# Shaping a minibinder for a CheW-like domain

A phenylalanine sits in a loop of our target, a CheW-like domain-containing protein from Pseudomonadota, amid a largely hydrophobic surface dotted with threonines. A 69-residue helical minibinder is modelled against that surface.

Target sequence: MRVGGELWLLGLNEVGEVIPPPAITPVPLTRHWFRGLTNIRGNLYTVVDFSAFLGGEPTPNTADTRLLLVGERYGVNTALLVHRMLGIRHIEQFQQQHSGGERPWEVAHYVDQEGRLWRELEMSALVYHNDFLQSAA

Starting binder: IEELIREFARRFSPMLVILLRHYIRRVERTGSEADADALFEFMDVVKRLSGDPEDAALLDRIRRWVLSR

Predicted structure:
Amino acid sequence: MRVGGELWLLGLNEVGEVIPPPAITPVPLTRHWFRGLTNIRGNLYTVVDFSAFLGGEPTPNTADTRLLLVGERYGVNTALLVHRMLGIRHIEQFQQQHSGGERPWEVAHYVDQEGRLWRELEMSALVYHNDFLQSAA
Amino acid sequence: IEELIREFARRFSPMLVILLRHYIRRVERTGSEADADALFEFMDVVKRLSGDPEDAALLDRIRRWVLSR
């Protein structure tokens, strides 16, 4: 998936559902990366702008923008707003690097055949991290 | 008020609980109309999006706690 100027990988079992973003209702006194609340099929979800959370630019509302629902097994009813979903990639298409990034949820780096850097997301490290949960300003 | 927050936590996600505690803490610290209005706006959004009458009743109990201060 694409998040701002960064490319991210996550396992297929980490994703609950990917939908076009519905209307998102803001609430007061939140971090700039917290977009608000939405109802998805009768369930109340919090919406996080993942690019903005990472310190990047706010995610624009384009035809490619997607809402990534975090899997139900995490029990968090949280969704990530992302720039674009890029489809399935196979591990043999990558060369793994020695280390991940500085972020706790950024657990590995990979380089594709075109020399582009991909970051592996560990969803449990993200959604249970205190920085992610602290949505209040 | 802690019992009401615990009831909220049983029904809603951890991020929503953190927001609720933040709004309540601000009301407790400042007593300002602006902080009470922020809490009420948050609760109104939750109530509208939830549509569940039990959720609405819980949020009304929190509102009454604020107004009784």

Every structure and binding effect here comes from computation, not measurement.

The binder's second helix presents Met15, Leu16 and Leu19 to a patch around the target's Phe34, Thr46 and Phe132. Its third helix runs past target Pro28 toward Leu37 and Leu44. Each mutant is compared with the parent, the best design so far, and its swaps are discarded unless it becomes the new parent.

## Met15Trp, Arg26Lys and Val45Phe

This mutant shows much poorer predicted binding. No reliable complex emerges, so there are no new contacts to inspect. In the parent, binder Met15 nestles among target residues including Phe34 and Phe132, Arg26 touches Leu29, and Val45 meets Thr25, Val27 and Leu37. Two bulky rings may overcrowd the interface.

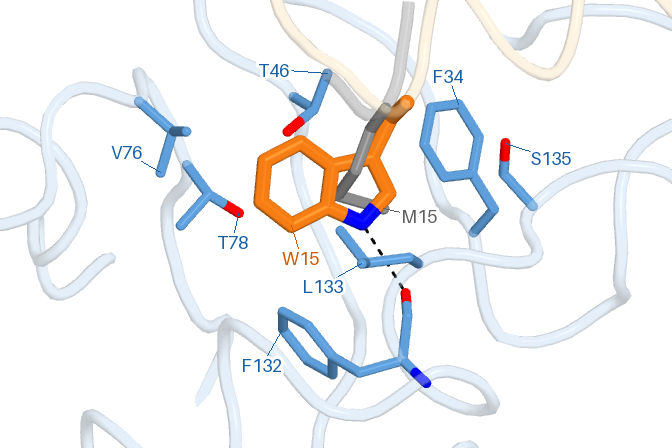
Met15Trp near target Phe34, Thr46 and Phe132, with the old side chain gray, the new one orange and target residues blue. Each close-up shows one of several predicted models, with close polar atoms joined by dashes; the text follows the consensus of the predictions, so the two can differ.

## Met15Arg, His22Asn and Ala38Ser

These swaps tighten the binder's predicted grip. Arg15 keeps most of methionine's contacts, losing target Val48, and adds hydrogen bonds to Thr46, Thr78 and the Phe132 backbone. Arginine's greasy stem and polar tip plausibly suit this mixed pocket, though the swap is not tested alone. Binder Asn22 still touches Ala136, and Ser38 still meets Pro28 and Leu29. This mutant becomes the parent.

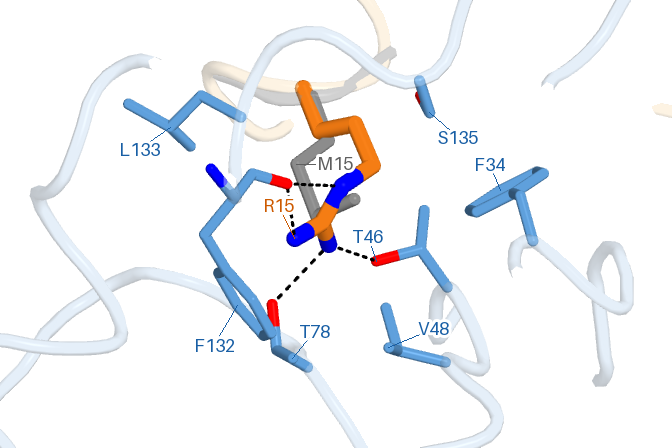
Met15Arg among target Phe34, Thr46, Thr78 and Phe132.

## Leu16His and Ile18Met

For the complex, this pair is predicted to reduce affinity. His16 gains a hydrogen bond to the target's Leu44 backbone and contact with Tyr45, but gives up Leu37. Met18 keeps Leu133 and loses Gln134. Binder Arg15 and Leu19 also shed contacts, suggesting that a polar ring unsettles the helix's fit.

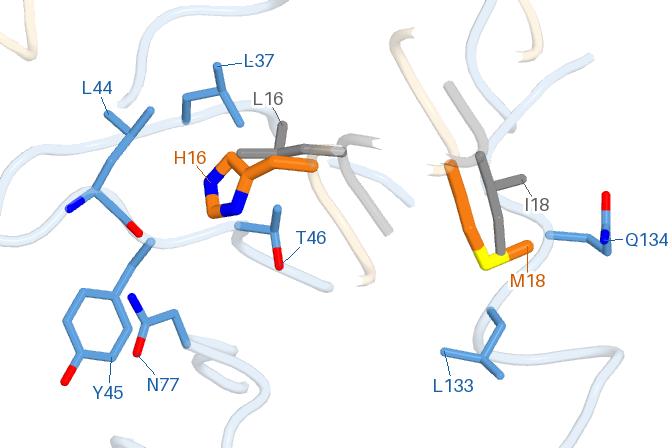
Leu16His and Ile18Met near target Leu37, Leu44 and Leu133.

## Arg15Tyr, Ile18Val and Glu41Tyr

What these swaps do, basically, is reduce predicted binding. Tyr15 hydrogen-bonds to the target's Val127 backbone and, through its own backbone, to Ser135, but loses Phe34 and arginine's hydrogen bonds. A rigid ring may be a poor substitute for a flexible chain. The shorter Val18 loses Leu133, while Tyr41 touches Pro28 as glutamate does.

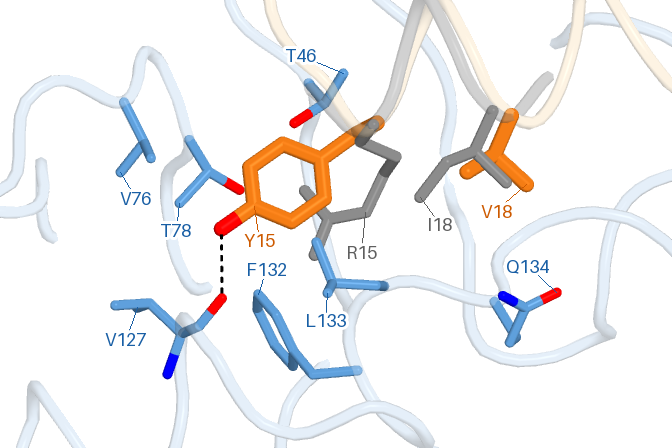
Arg15Tyr and Ile18Val near target Thr46, Val127 and Leu133.

## Tyr23Phe and Arg48Ala

This mutant shows essentially unchanged predicted binding, and the parent stays. Without a hydroxyl, Phe23 cannot hydrogen-bond to the target's Pro28 backbone, but it still lies against Pro28 and Leu29 and adds Val27. The ring seems to matter more than the bond. Binder Arg48 only grazes Thr25, so alanine has little to lose.

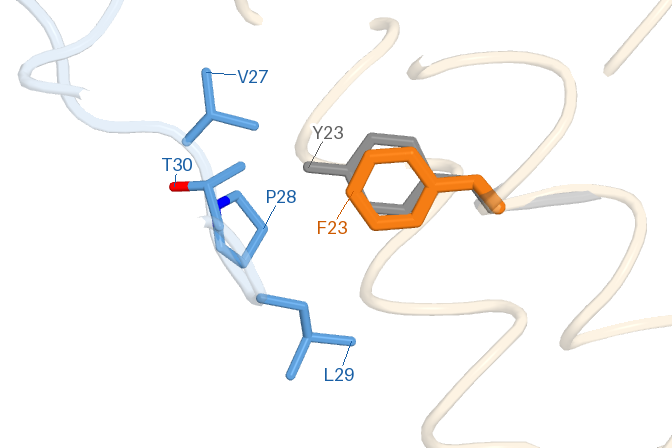
Tyr23Phe beside target Val27, Pro28 and Leu29.

## Arg15Leu and Ile18Trp

With these swaps, the modelled grip loosens. Leu15 keeps arginine's packing partners and makes a backbone hydrogen bond to target Ser135, but its side chain cannot bond to the threonines or Phe132. Trp18 trades Leu133 for Ser135 and Ala136. The result hints that packing alone leaves the pocket around position 15 underused.

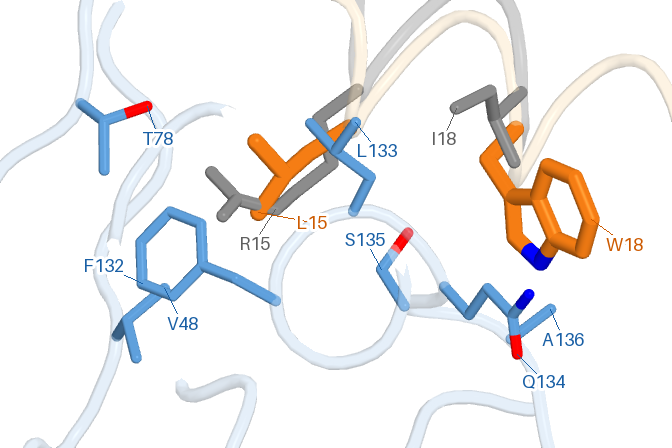
Arg15Leu and Ile18Trp near target Thr78, Phe132 and Ser135.

## Phe12Val and Arg15Tyr

This combination is expected to lower affinity. Val12 no longer reaches target Leu44, which phenylalanine covers in the parent. Tyr15 again bonds to the Val127 backbone while giving up Phe34 and arginine's hydrogen bonds. Either loss could be responsible.

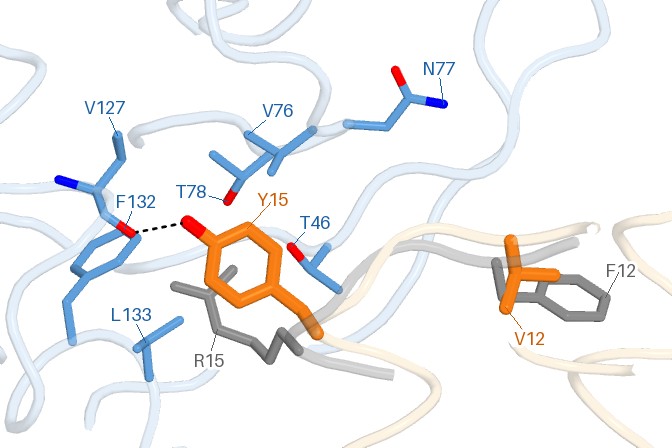
Arg15Tyr and Phe12Val with target Thr46, Val127 and Phe132.

## Ile18Phe, Leu19Lys and Glu41Tyr

These swaps sharply reduce predicted binding. Lys19 exchanges leucine's packing against target Phe34, Ser135 and Ala136 for a hydrogen bond to Ser135, and a charge probably sits badly in this greasy spot. Phe18 only brushes Leu133, while Tyr41 keeps Pro28. Binder Arg15 also loses Phe34 and its bond to Thr78.

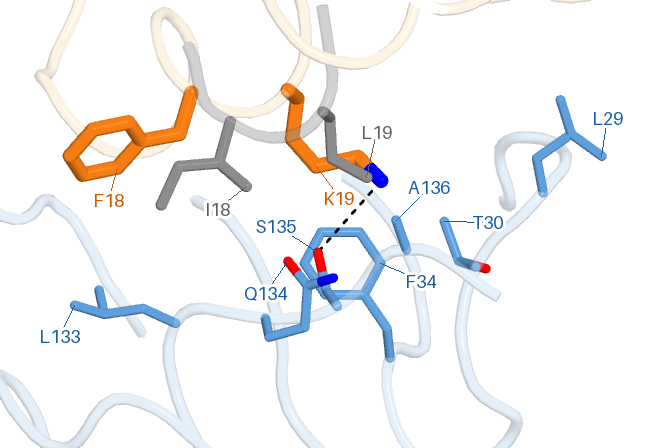
Leu19Lys and Ile18Phe near target Phe34, Leu133 and Ser135.

## Tyr23Leu and Val46Ile

This mutant shows poorer predicted binding. Leu23 holds on to target Leu29 but loses both the packing and the hydrogen bond at Pro28. Binder position 46 skims Leu37 and Leu44 before and after. Since phenylalanine is tolerated at 23, the missing ring against proline is the likelier cause.

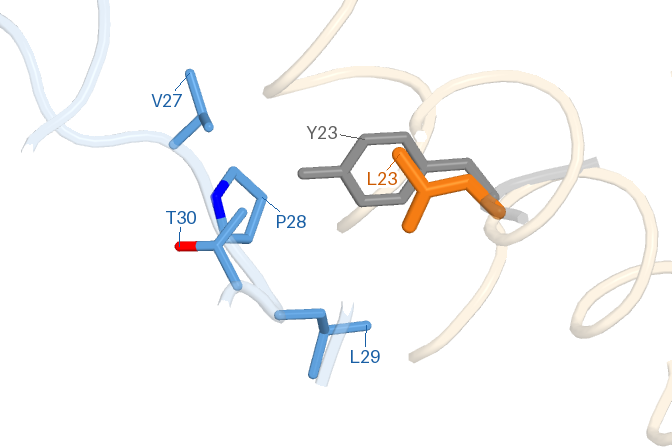
Tyr23Leu beside target Pro28 and Leu29.

## Leu16Phe, Ser38Ile and Phe42Ile

Altered this way, the binder has a far looser predicted grip. Its position on the target becomes uncertain. In the parent, Leu16 fits against target Leu37, Leu44 and Thr46, Ser38 against Pro28 and Leu29, and Phe42 against Val27. Enlarging the first two may cause crowding, but the swaps cannot be separated.

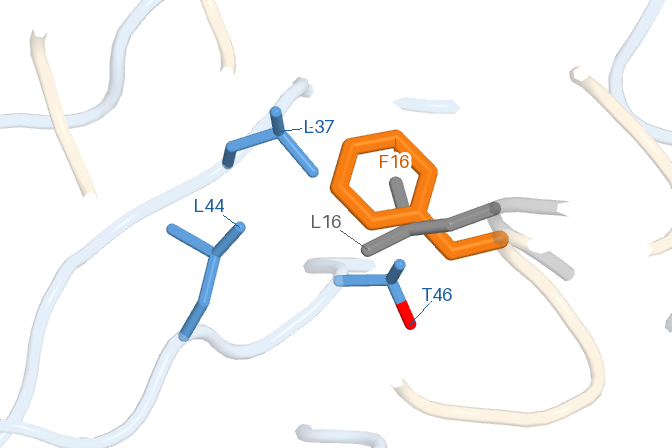
Leu16Phe with target Leu37, Leu44 and Thr46.

## Arg15Leu and Leu19Gly

In the model, these are affinity-reducing changes. Gly19 has no side chain to offer target Phe34, Ser135 or Ala136, and glycine also tends to destabilize helices. Leu15 now touches only Thr78 and Leu133, without arginine's hydrogen bonds. Neither position covers Phe34 any longer.

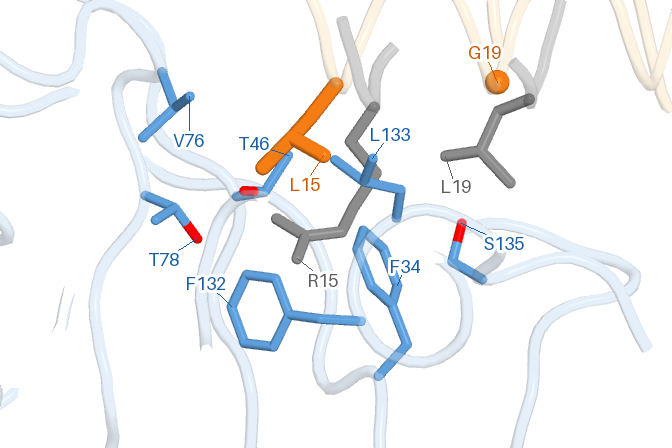
Arg15Leu and Leu19Gly near target Phe34, Thr78 and Leu133.

## Leu16His and Glu41Asp

The net effect of this pair is weaker predicted binding. Asp41 preserves the contact with target Pro28. His16 again gains the Leu44 backbone bond and loses Leu37, while binder Arg15 loses Phe34 and Leu19 loses Ser135 and Ala136. The same pattern with a different companion swap points toward histidine as the cause.

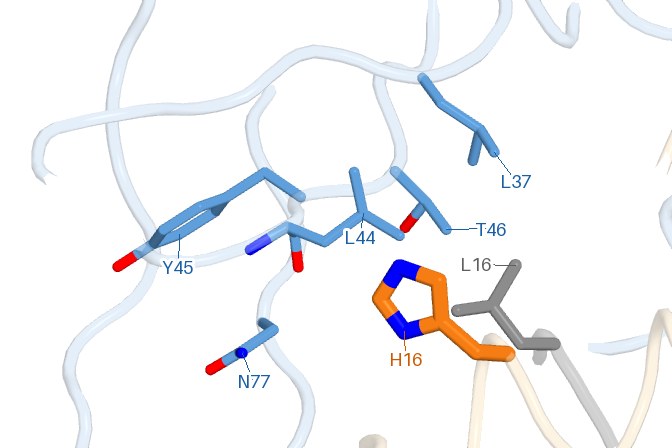
Leu16His among target Leu37, Leu44, Tyr45 and Thr46.

## Tyr23His, Arg26Glu and Arg48Glu

This mutant shows far poorer predicted binding. His23 retains tyrosine's contacts, hydrogen bond included. Glu26 loses target Leu29, and Glu48 loses a faint contact with Thr25. These small changes hardly explain so large a drop, though reversing two positive charges could contribute.

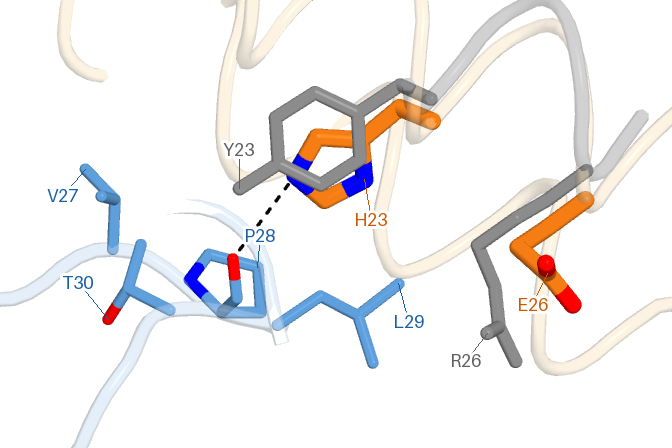
Tyr23His and Arg26Glu near target Pro28 and Leu29.

## Leu19Tyr and Leu49Met

These swaps greatly loosen the computed grip. No trustworthy arrangement of the complex remains. The parent's Leu19 sits against target Phe34, while its Leu49 meets Leu37, Thr38 and Leu44 and forms a backbone hydrogen bond to Asn39. Tyrosine may be too large, or methionine the wrong shape.

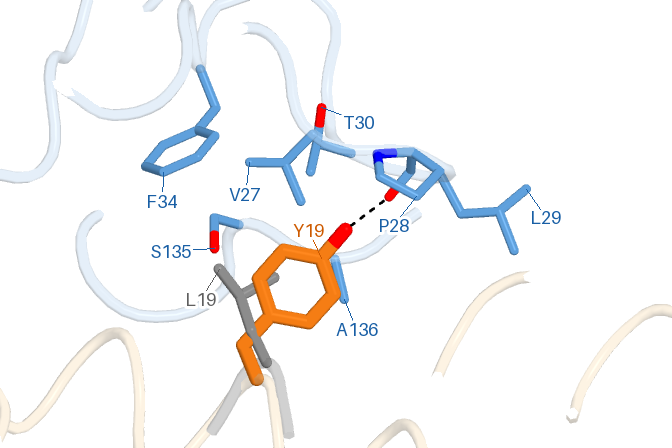
Leu19Tyr near target Phe34, Ser135 and Ala136.

## Glu3Arg, Met43Leu and Val46Met

This trio is predicted to be roughly affinity-neutral, so the parent stays. Binder positions 3 and 43 have no lasting target contact in either form. Met46 reaches target Leu44 more fully than valine, but binder Leu16 loses that same residue and Leu49 loses Thr38. The gain and losses may cancel.

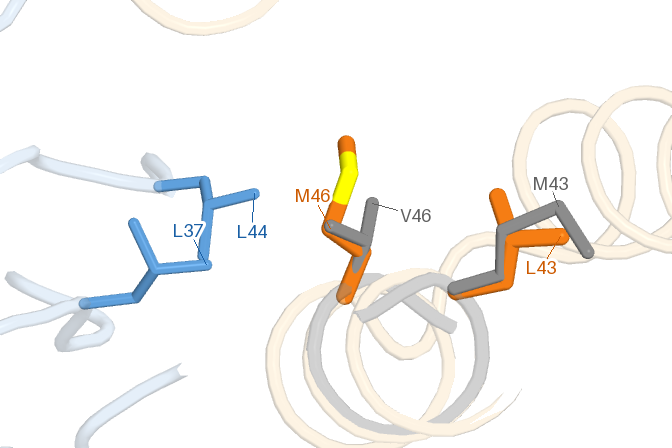
Val46Met and Met43Leu with target Leu37 and Leu44.

## Ile1Ser and Met43Leu

What this pair does is greatly boost predicted binding. Neither position makes steady contact with the target, before or after. Elsewhere, binder Asn22 gains a hydrogen bond to target Gln134 and Leu49 loses Thr38, which does little to explain the gain. An effect on the binder's own fold is possible, but Met43Leu also appears in the preceding, neutral mutant, and neither swap is isolated. Both carry forward into the new parent.

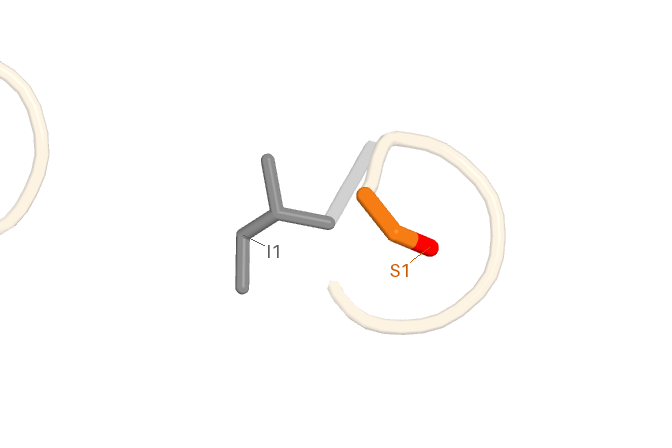
Ile1Ser, with no target residue close enough to draw.

## Arg26Val, Val45Gln and Leu49Thr

This mutant shows weaker predicted binding. Val26 loses target Leu29, as does binder Tyr23. Gln45 keeps Thr25 and Val27, while Thr49 retains leucine's contacts and adds packing with Thr38 and Asn39. Extra contacts need not help: both polar replacements face partly hydrophobic surface, where shedding water may be costly.

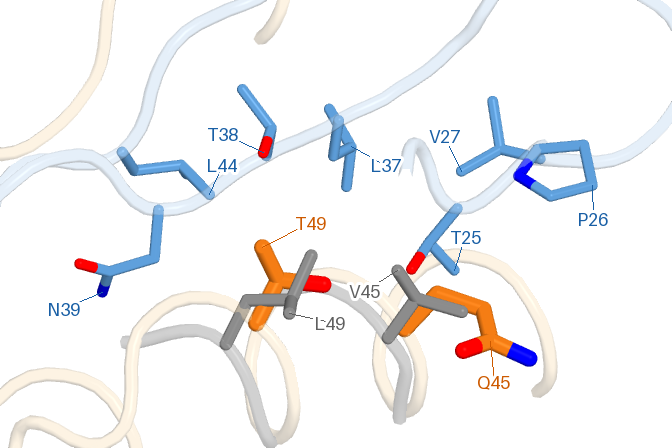
Leu49Thr and Val45Gln near target Val27, Leu37 and Asn39.

## Arg26His, Asp35Glu and Phe42Tyr

These swaps slacken the predicted grip. His26 leaves target Leu29 and only brushes Ala137. Binder position 35 stays at the edge of Leu29, and Tyr42 keeps phenylalanine's contact with Val27. Losing arginine's long stem against Leu29 may matter, as may bringing a hydroxyl near valine.

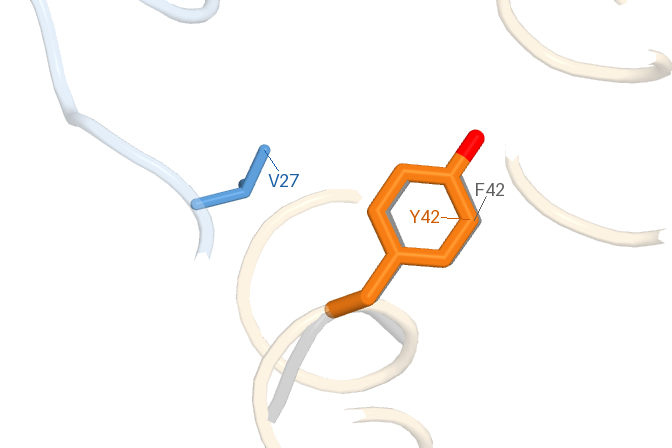
Phe42Tyr beside target Val27.

## Ser13Ala and Tyr23Trp

This pair is predicted to reduce affinity severely. Trp23 keeps target Leu29 but loses Pro28 and its backbone hydrogen bond. Binder position 13 remains peripheral, near Val76 and Asn77. Binder Arg15 loses its Thr78 bond, Leu16 loses Leu44 and Arg26 loses Leu29, suggesting that the larger ring displaces the helix.

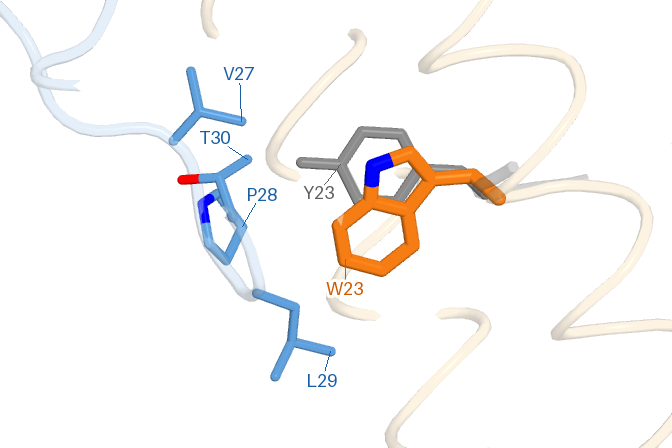
Tyr23Trp beside target Val27, Pro28 and Leu29.

## The resulting design

The best design overall carries Ile1Ser, Met15Arg, His22Asn, Ala38Ser and Met43Leu. Its predicted binding is far better than the starting binder's, and its interface is modelled with confidence.

Final binder: SEELIREFARRFSPRLVILLRNYIRRVERTGSEADADSLFEFLDVVKRLSGDPEDAALLDRIRRWVLSR

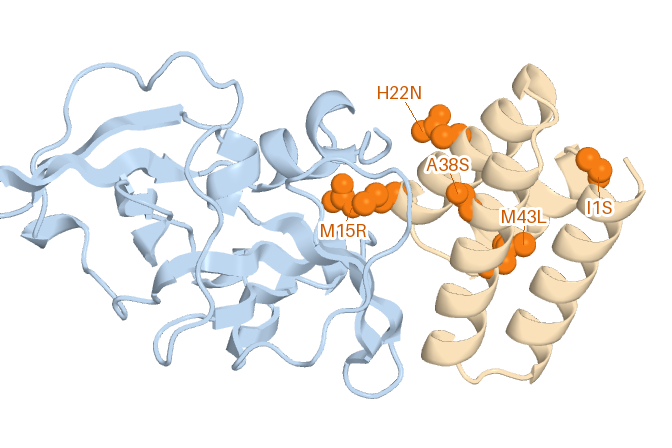
The whole final complex, with the target pale blue, the binder pale orange and side chains that differ from the start as orange spheres.

## What this target wants

Because every mutant combines swaps, these preferences are inferences. At binder position 15, the predictions favor arginine, whose stem lies against target Phe34 and Leu133 while it hydrogen-bonds to Thr46, Thr78 and the Phe132 backbone. Around it they favor moderately sized hydrophobic side chains: Leu16 against target Leu37 and Leu44, Ile18 against Leu133, and Leu19 against Phe34.

At the target's Pro28 loop, they favor tyrosine or phenylalanine at binder position 23, the long Arg26 against Leu29, and a small residue at 38. Binder Phe12, Phe42, Val45 and Leu49 complete the hydrophobic face. Positions 1 and 43 deserve attention despite lying outside the interface.

The predictions disfavor aromatic rings at 15, 16 and 19, lysine or glycine at 19, leucine or tryptophan at 23, and paired charge reversals at 26 and 48. They favor new hydrogen bonds that come with the existing packing largely intact.